Mutating a nanobody against lysozyme

The target was a lysozyme with this sequence: MIDIEQLKADLRRDEGTRAKPYRDTVGKLTIGVGRNLDDVGLVPGEIELLLSNDTHTVVAALNQHCPWWVELPEPQGRALANMCFNLGVTRLLGFKKMLAALEARQFHTAADEALDSKWARQVKGRATRIAALYRTT

The starting binder was a nanobody with this sequence: QVKLEESGGGLVQAGGSLRLSCAASGSLSRLFYVGWFRQAPGKEREFVADIFSDDDSTYYADSVKGRFTIYRDNYKNTVYLQMNSLKPEDTAVYYCNALDKTSFRSYWGQGTQVTVSS

Predicted complex (target, then binder):
């Protein structure tokens, strides 16, 4: 039986710990403690952990910058969180007319403002689905 | 239905400490997060901190980072906000807030007053 904590310590020393992707000595995209993204990638549990962390980040950002969002109906709150996930909070805050409309519960106006954007032209079907959530009765 | 009850507010000198408590009427595990907002007179309610049920991850407003710590006790169904190095600018009514995983409803406590004198 091996000492798992010592093995982890040895691996951190020998592989390094990298928060950002890099190319290893044979050109494979790598991250963390020697995780080969090209050949291994992420397993389902790791994908879920990343999604959970990123969802928490979105909710915390909306609580901070758009605190009125906690009172939105579920479809509209989910649409706003989806946009925030895609754009990041800084770019989301540039949607001033849309956000003002959401705060005023003018949901058809919010959908129109979301669609009237460079973002909507770039993401296409996603913007249509988000606008439909804003319009949900 | 979740009921939230805040306690621990009061008057404290600048530089002092207080610990707020938010007791939930049911299991914290049914909540997506529990957090704190605050509202000073004449101002909008602002985010302070939250903690997520599934992994204890925490998030803080920039104005309180390094001074406030949020944590939970699942046995007591209570979330705490440890407030250190308090400033007069921290004077507000502090509200506990939670999001229910199932109903997707947001719940609020009645608030607890924190007053920091200079």
């Amino acid at each position: 039986m091996i000492d798992i904590e010592q093995l982890k310590a040895d691996l951190r020393r020998d592989e390094g710990t990298r928060a950002k992707p890099y190319r290893d000595t044979v050109g494979k995209l790598t991250i963390g403690v020697g995780r080969n993204l090209d050949d291994v990638g992420l397993v389902p549990g790791e994908i879920e952990l990343l999604l959970s962390n990123d969802t928490h980040t979105v909710v915390a950002a909306l609580n901070q910058h758009c605190p009125w969002w906690v009172e939105l109906p579920e479809p509209q709150g989910r649409a706003l969180a989806n946009m925030c996930f895609n754009l990041g909070v800084t770019r989301l805050l540039g949607f001033k007319k849309m956000l003002a409309a959401l705060e005023a519960r003018q949901f058809h106006t919010a959908a129109d403002e979301a669609l009237d954007s460079k973002w909507a032209r770039q993401v296409k079907g996603r913007a249509t689905r988000i606008a439909a959530l804003y319009r949900t009765t | 239905q979740v009921k939230l009850e805040e306690s621990g507010g009061g008057l404290v000198q600048a530089g002092g400490s207080l610990r707020l408590s938010c007791a939930a009427s049911g299991s914290l595990s049914r909540l997506f997060y529990v957090g704190w907002f605050r509202q000073a007179p004449g101002k909008e309610r602002e985010f302070v901190a939250d903690i997520f049920s599934d992994d204890d991850s925490t998030y803080y407003a920039d104005s309180v980072k390094g001074r406030f710590t949020i944590y939970r006790d699942n046995y007591k169904n209570t979330v705490y906000l440890q407030m250190n190095s308090l400033k007069p600018e921290d004077t507000a009514v502090y509200y506990c807030n939670a999001l229910d995983k199932t109903s997707f409803r947001s719940y609020w406590g009645q608030g607890t007053q924190v007053t920091v004198s200079s």

The site was a helical surface of the target, mainly between S52 and E74. From the binder's CDR1, F32 lay against target H56 and V59, and Y33 against V59. In CDR2, F52 also met H56 and V59, while Y59 rested on H56, T57 and A60 and hydrogen-bonded to T57. Binder D50, D54 and S57 supplied further hydrogen bonds, and CDR3 and the framework covered the rest of the site. Nanobody positions are numbered sequentially, without an antibody scheme. Every structure and outcome here came from computation, not from an experiment.

Candidate 1 combined the binder mutations D55E and Y59W, and predicted binding was much weaker than for the starting design, the initial running best. D55 had only grazed target S52, N53 and H56, whereas Y59 had been well seated. The variant had no reliable placement on the target, so its new contacts could not be read. Tryptophan may have been too bulky, but the longer acid could also have contributed.

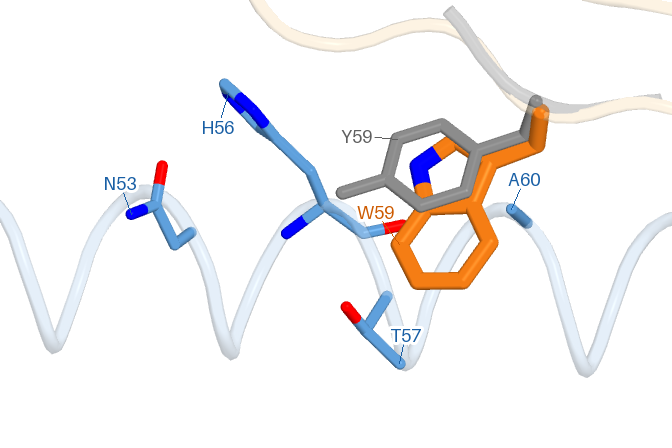
Y59W is overlaid on the earlier pose near target N53, H56, T57 and A60, with the old side chain gray, the new one orange and target residues blue. Dashes in these pictures mark polar contacts in a single prediction; the discussion ignores those that don't recur across predictions.

With F32L and F52S, candidate 2 had far weaker predicted binding. Both phenylalanines had covered target H56 and V59, and without them no dependable pose emerged. Removing both rings plausibly left too little nonpolar surface against that patch, though neither mutation was isolated.

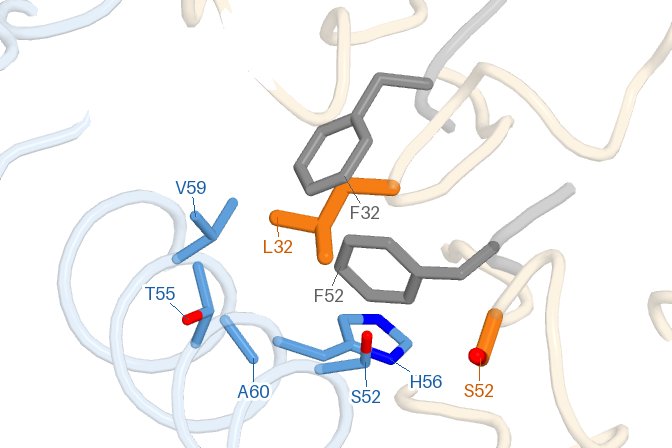
F32L and F52S are shown with target S52, T55, H56, V59 and A60.

Candidate 3 carried Y59F alone, which sharply weakened predicted binding. Phenylalanine kept the ring but lacked the hydroxyl available to bond with target T57, and the binder's placement became uncertain. That bond may have mattered in the starting design.

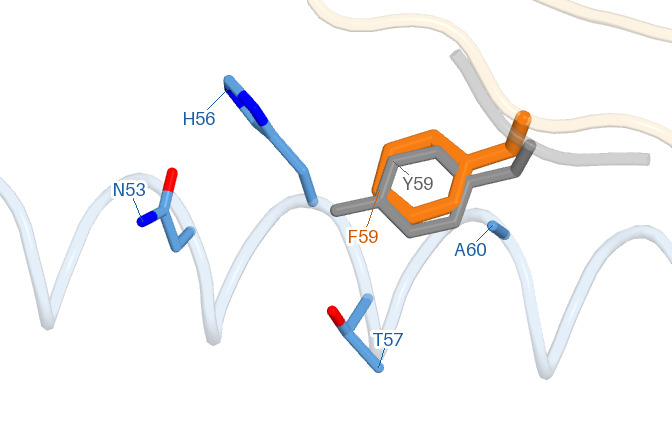
Y59F is shown beside target N53, H56, T57 and A60.

Y59Q, in candidate 4, also left predicted binding much weaker. Glutamine can form hydrogen bonds, but offers no flat ring to lay over target H56, T57 and A60. No credible pose was found, suggesting that polarity alone could not replace the tyrosine.

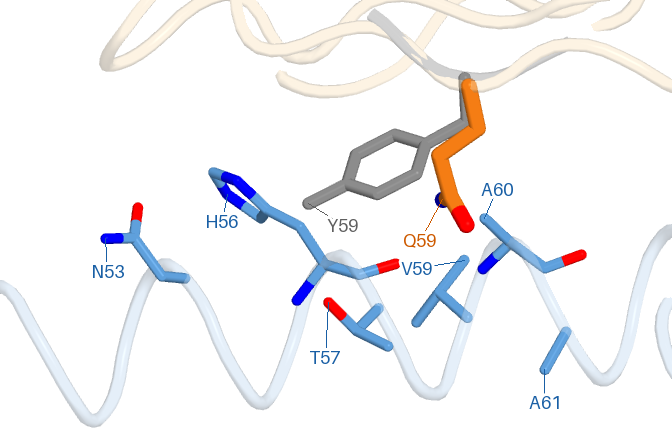
Y59Q is overlaid on the earlier pose among target N53, H56, T57, V59, A60 and A61.

Candidate 5 paired D54H with D55Y, and predicted binding fell steeply. Binder D54 had hydrogen-bonded to target S52 and H56, while D55 sat at the margin. Two large rings in place of small acids may have disrupted those bonds or crowded the loop, but the pose was too uncertain to tell.

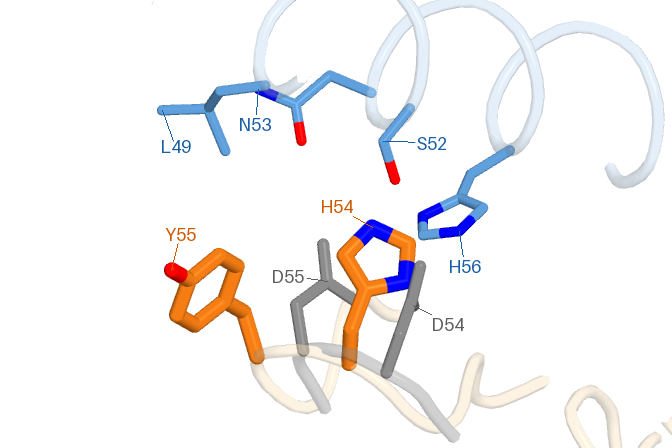
D54H and D55Y are overlaid on the earlier pose near target L49, S52, N53 and H56.

For candidate 6, F32T and Y33I, predicted binding was essentially unchanged. T32 lost the phenylalanine's hold on target H56 and V59, and I33 only brushed V59. Elsewhere, binder R45 gained a salt bridge with target E71, and binder S106 a hydrogen bond to the backbone of target V70. These gains may have offset the thinner CDR1 packing. The starting design remained the running best.

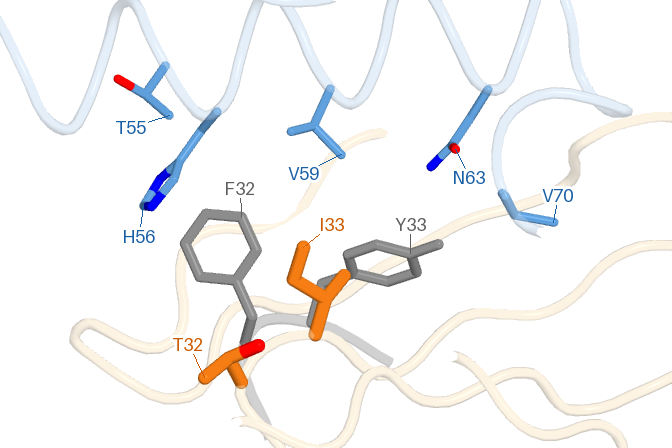
F32T and Y33I are shown with target T55, H56, V59, N63 and V70.

Candidate 7 introduced S106D, and much weaker predicted binding followed. The serine had sat against target V70, whereas the aspartate variant lacked a trustworthy pose. A likely explanation is that a negative charge was unwelcome between a nonpolar valine and the target's acidic E71.

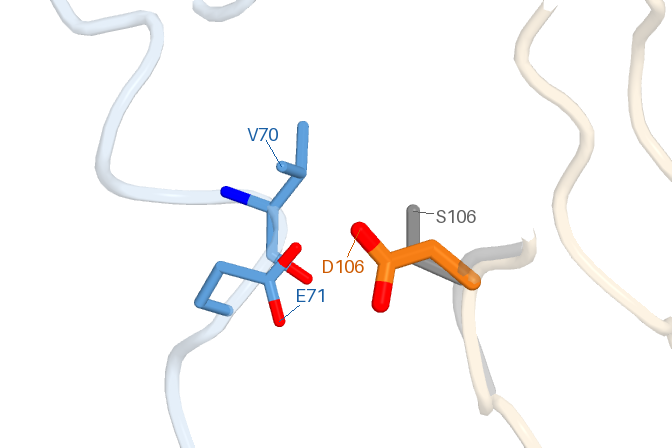
S106D is overlaid on the earlier pose beside target V70 and E71.

Y33S and Y59Q together gave candidate 8 far weaker predicted binding. One tyrosine had covered target V59 and the other H56, T57 and A60, and their replacements yielded no settled arrangement. Because Y59Q had already been damaging alone, this said little about serine at position 33.

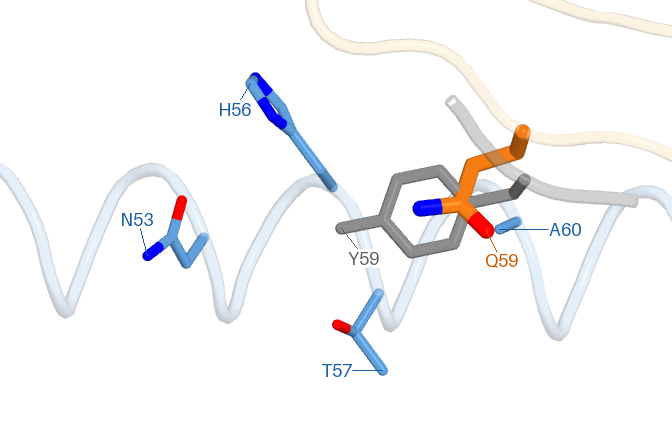
Y59Q is shown next to target N53, H56, T57 and A60.

In candidate 9, Y59I and S106E greatly weakened predicted binding. The pair removed the ring and hydroxyl facing target T57 and put an acid where serine had met target V70. No reliable complex resulted, and either mutation could have been responsible.

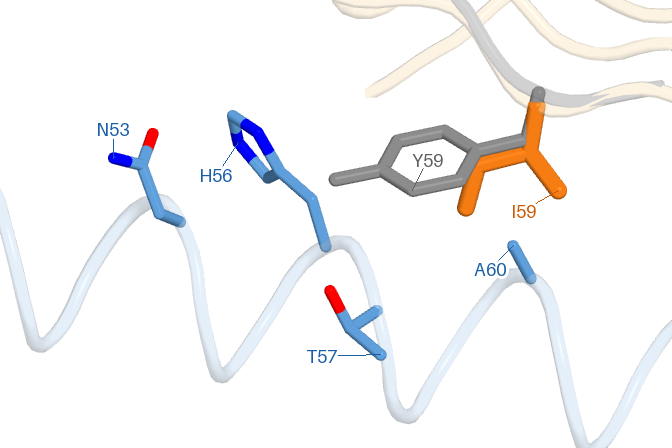
Y59I is overlaid on the earlier pose near target N53, H56, T57 and A60.

Candidate 10 made the single mutation Y59L, and predicted binding was again much weaker. Leucine is hydrophobic, but has neither the tyrosine's flat face for target H56, T57 and A60 nor its hydroxyl. The uncertain pose suggested that hydrophobicity alone was not enough either.

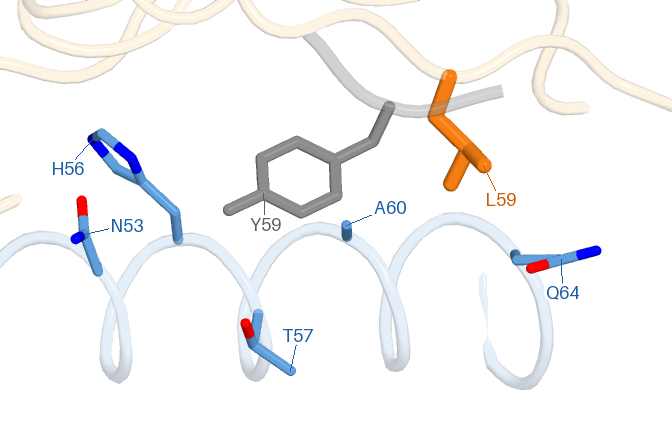
Y59L is shown with target N53, H56, T57, A60 and Q64.

Candidate 11, with S57G and Y59V, showed a large drop in predicted binding. Glycine removed the serine side chain from a position that had hydrogen-bonded to target H56, and valine shortened the neighboring contact with the same helix. The variant could not be placed with confidence, and the two effects could not be separated.

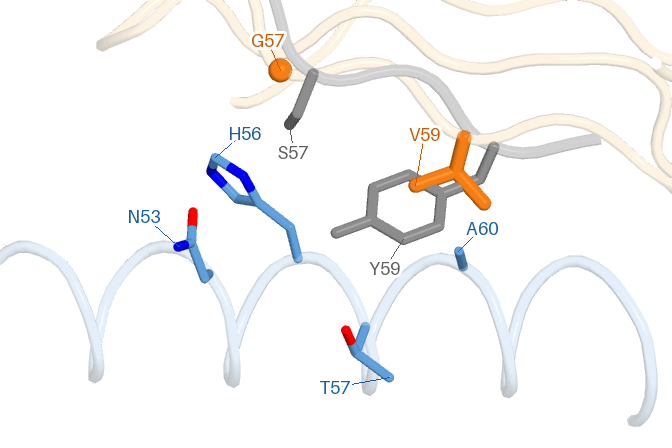
S57G and Y59V are shown near target N53, H56, T57 and A60.

Candidate 12 combined F32L with Y33F, and predicted binding was stronger. L32 kept the contact with target V59 but gave up H56, while F33 reached target N63 as well as V59. Farther away, binder F104 added packing against target W69 and G77. Dropping the hydroxyl at position 33 may have suited the nonpolar valine and let the binder settle differently, although neither mutation could be credited alone. This became the running best, and both mutations were carried forward.

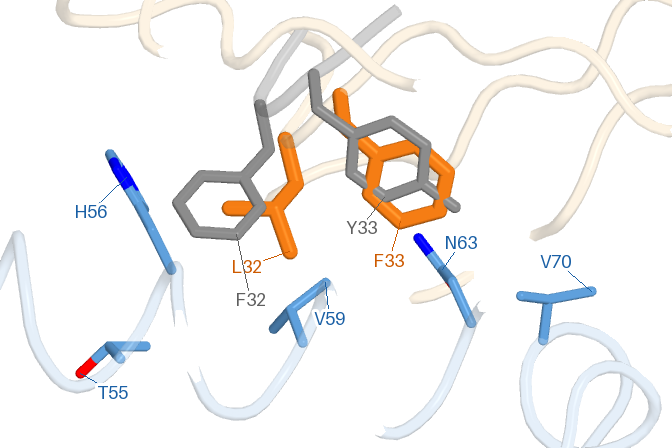
F32L and Y33F are shown with target T55, H56, V59, N63 and V70.

Adding D54N and F104Y in candidate 13 made predicted binding far weaker than for the new running best. Binder D54 had hydrogen-bonded to target H56, and F104 had nestled against W69, E74 and G77. The variant had no dependable pose. Losing the charge beside the histidine or forcing a hydroxyl into the phenylalanine's niche might explain that.

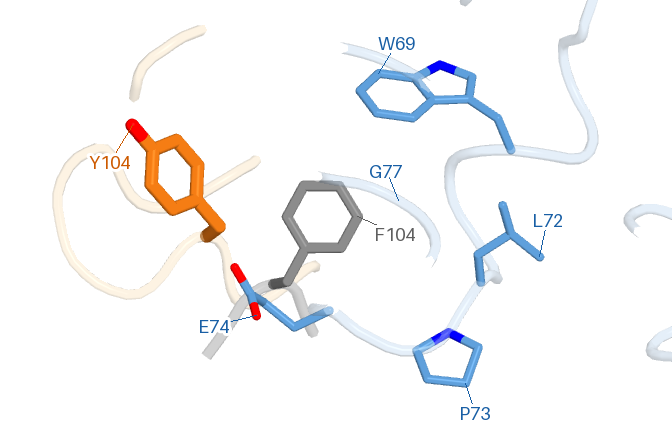
F104Y is shown among target W69, L72, P73, E74 and G77.

Candidate 14 carried F52Y and F104V, and its predicted binding was much weaker too. It added a hydroxyl to the ring covering target H56 and V59 and shrank the side chain lying on W69, E74 and G77. Either could have spoiled a close fit, but no convincing pose was available to show which.

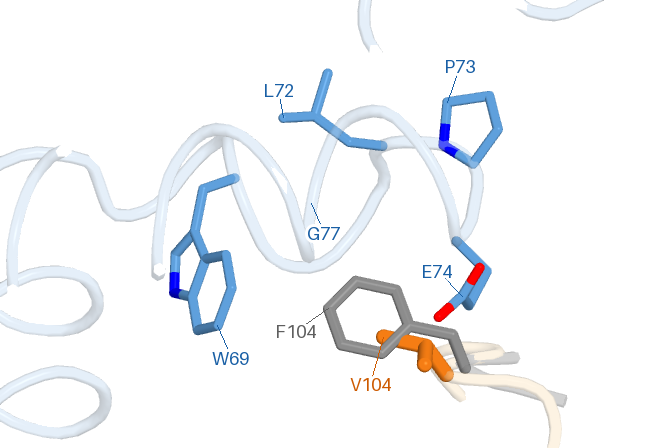
F104V is overlaid on the earlier pose among target W69, L72, P73, E74 and G77.

L32Y and Y59F, in candidate 15, strengthened predicted binding. Y32 regained target H56 while keeping V59, and F59 covered H56, T57 and A60 as the tyrosine had, although binder F104 lost its contacts with target W69 and G77. Y59F had been very costly in the starting design, but in the running best Y59 no longer hydrogen-bonded to T57, so its hydroxyl had perhaps become dispensable. The restored ring at position 32 may also have helped, though the pair was not separated. Both mutations entered the running best.

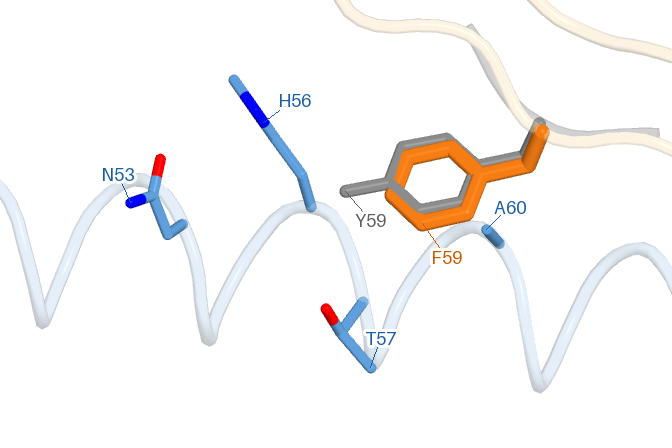
Y59F is shown against target N53, H56, T57 and A60.

Candidate 16 added D50N alone, and predicted binding was stronger still. The aspartate had hydrogen-bonded to target N63, whereas the asparagine made only glancing contact with A60 and N63, so the contacts did not explain the gain. Possibly a neutral amide cost less to shield from water than a charge facing this uncharged surface. The mutation was kept.

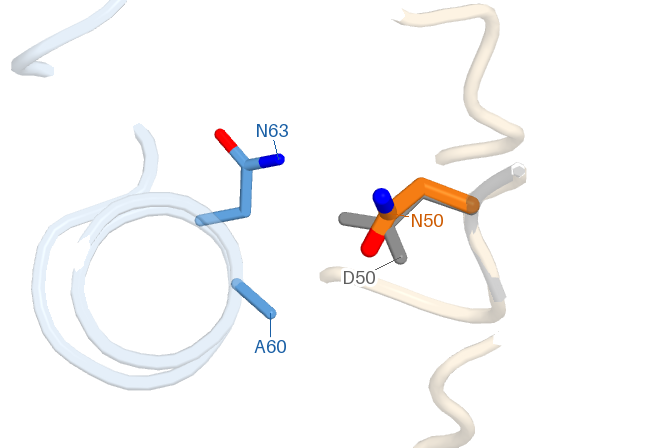
D50N is shown beside target A60 and N63.

Candidate 16 was the best design overall, differing from the start by F32Y, Y33F, D50N and Y59F. Its interface was modelled with confidence, and its predicted binding was much stronger than the starting design's.

Its sequence was: QVKLEESGGGLVQAGGSLRLSCAASGSLSRLYFVGWFRQAPGKEREFVANIFSDDDSTFYADSVKGRFTIYRDNYKNTVYLQMNSLKPEDTAVYYCNALDKTSFRSYWGQGTQVTVSS

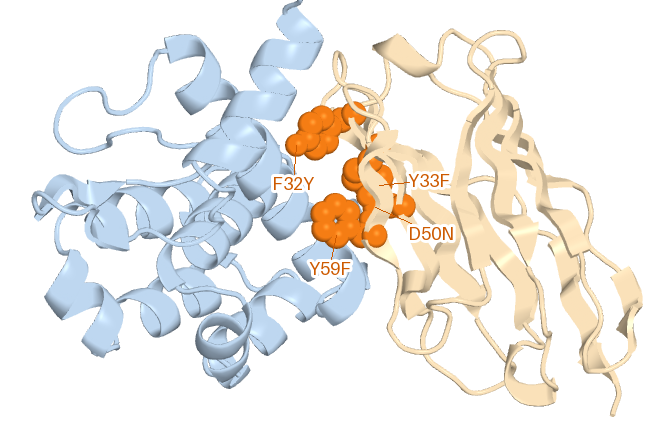
The whole final complex is shown with the target pale blue, the binder pale orange and the side chains that differ from the start as orange spheres.

The predictions favor aromatic cover over target H56, T57, V59 and A60, supplied here by binder Y32, F33, F52 and F59. Position 59 appeared to need a six-membered ring, tyrosine or phenylalanine depending on the surrounding design, since every candidate with another residue there had much weaker predicted binding. Positions 32 and 33 were more forgiving. Around this core, the predictions favor small polar partners for target H56, namely binder D54, D55 and S57, with D54 also bonding to target S52, and neutral asparagine over aspartate at position 50.

Farther along the site, the favored design kept F104 against target E74 and a small, uncharged S106 against V70. Framework F37, F47 and W108 covered target N63, Q64, P67 and V70 but were never varied, nor was binder E44, which ended up near the like-charged target E103. The predictions argue against an acid at position 106 and, less firmly because those mutations came in pairs, against replacing F52, D54, S57 or F104.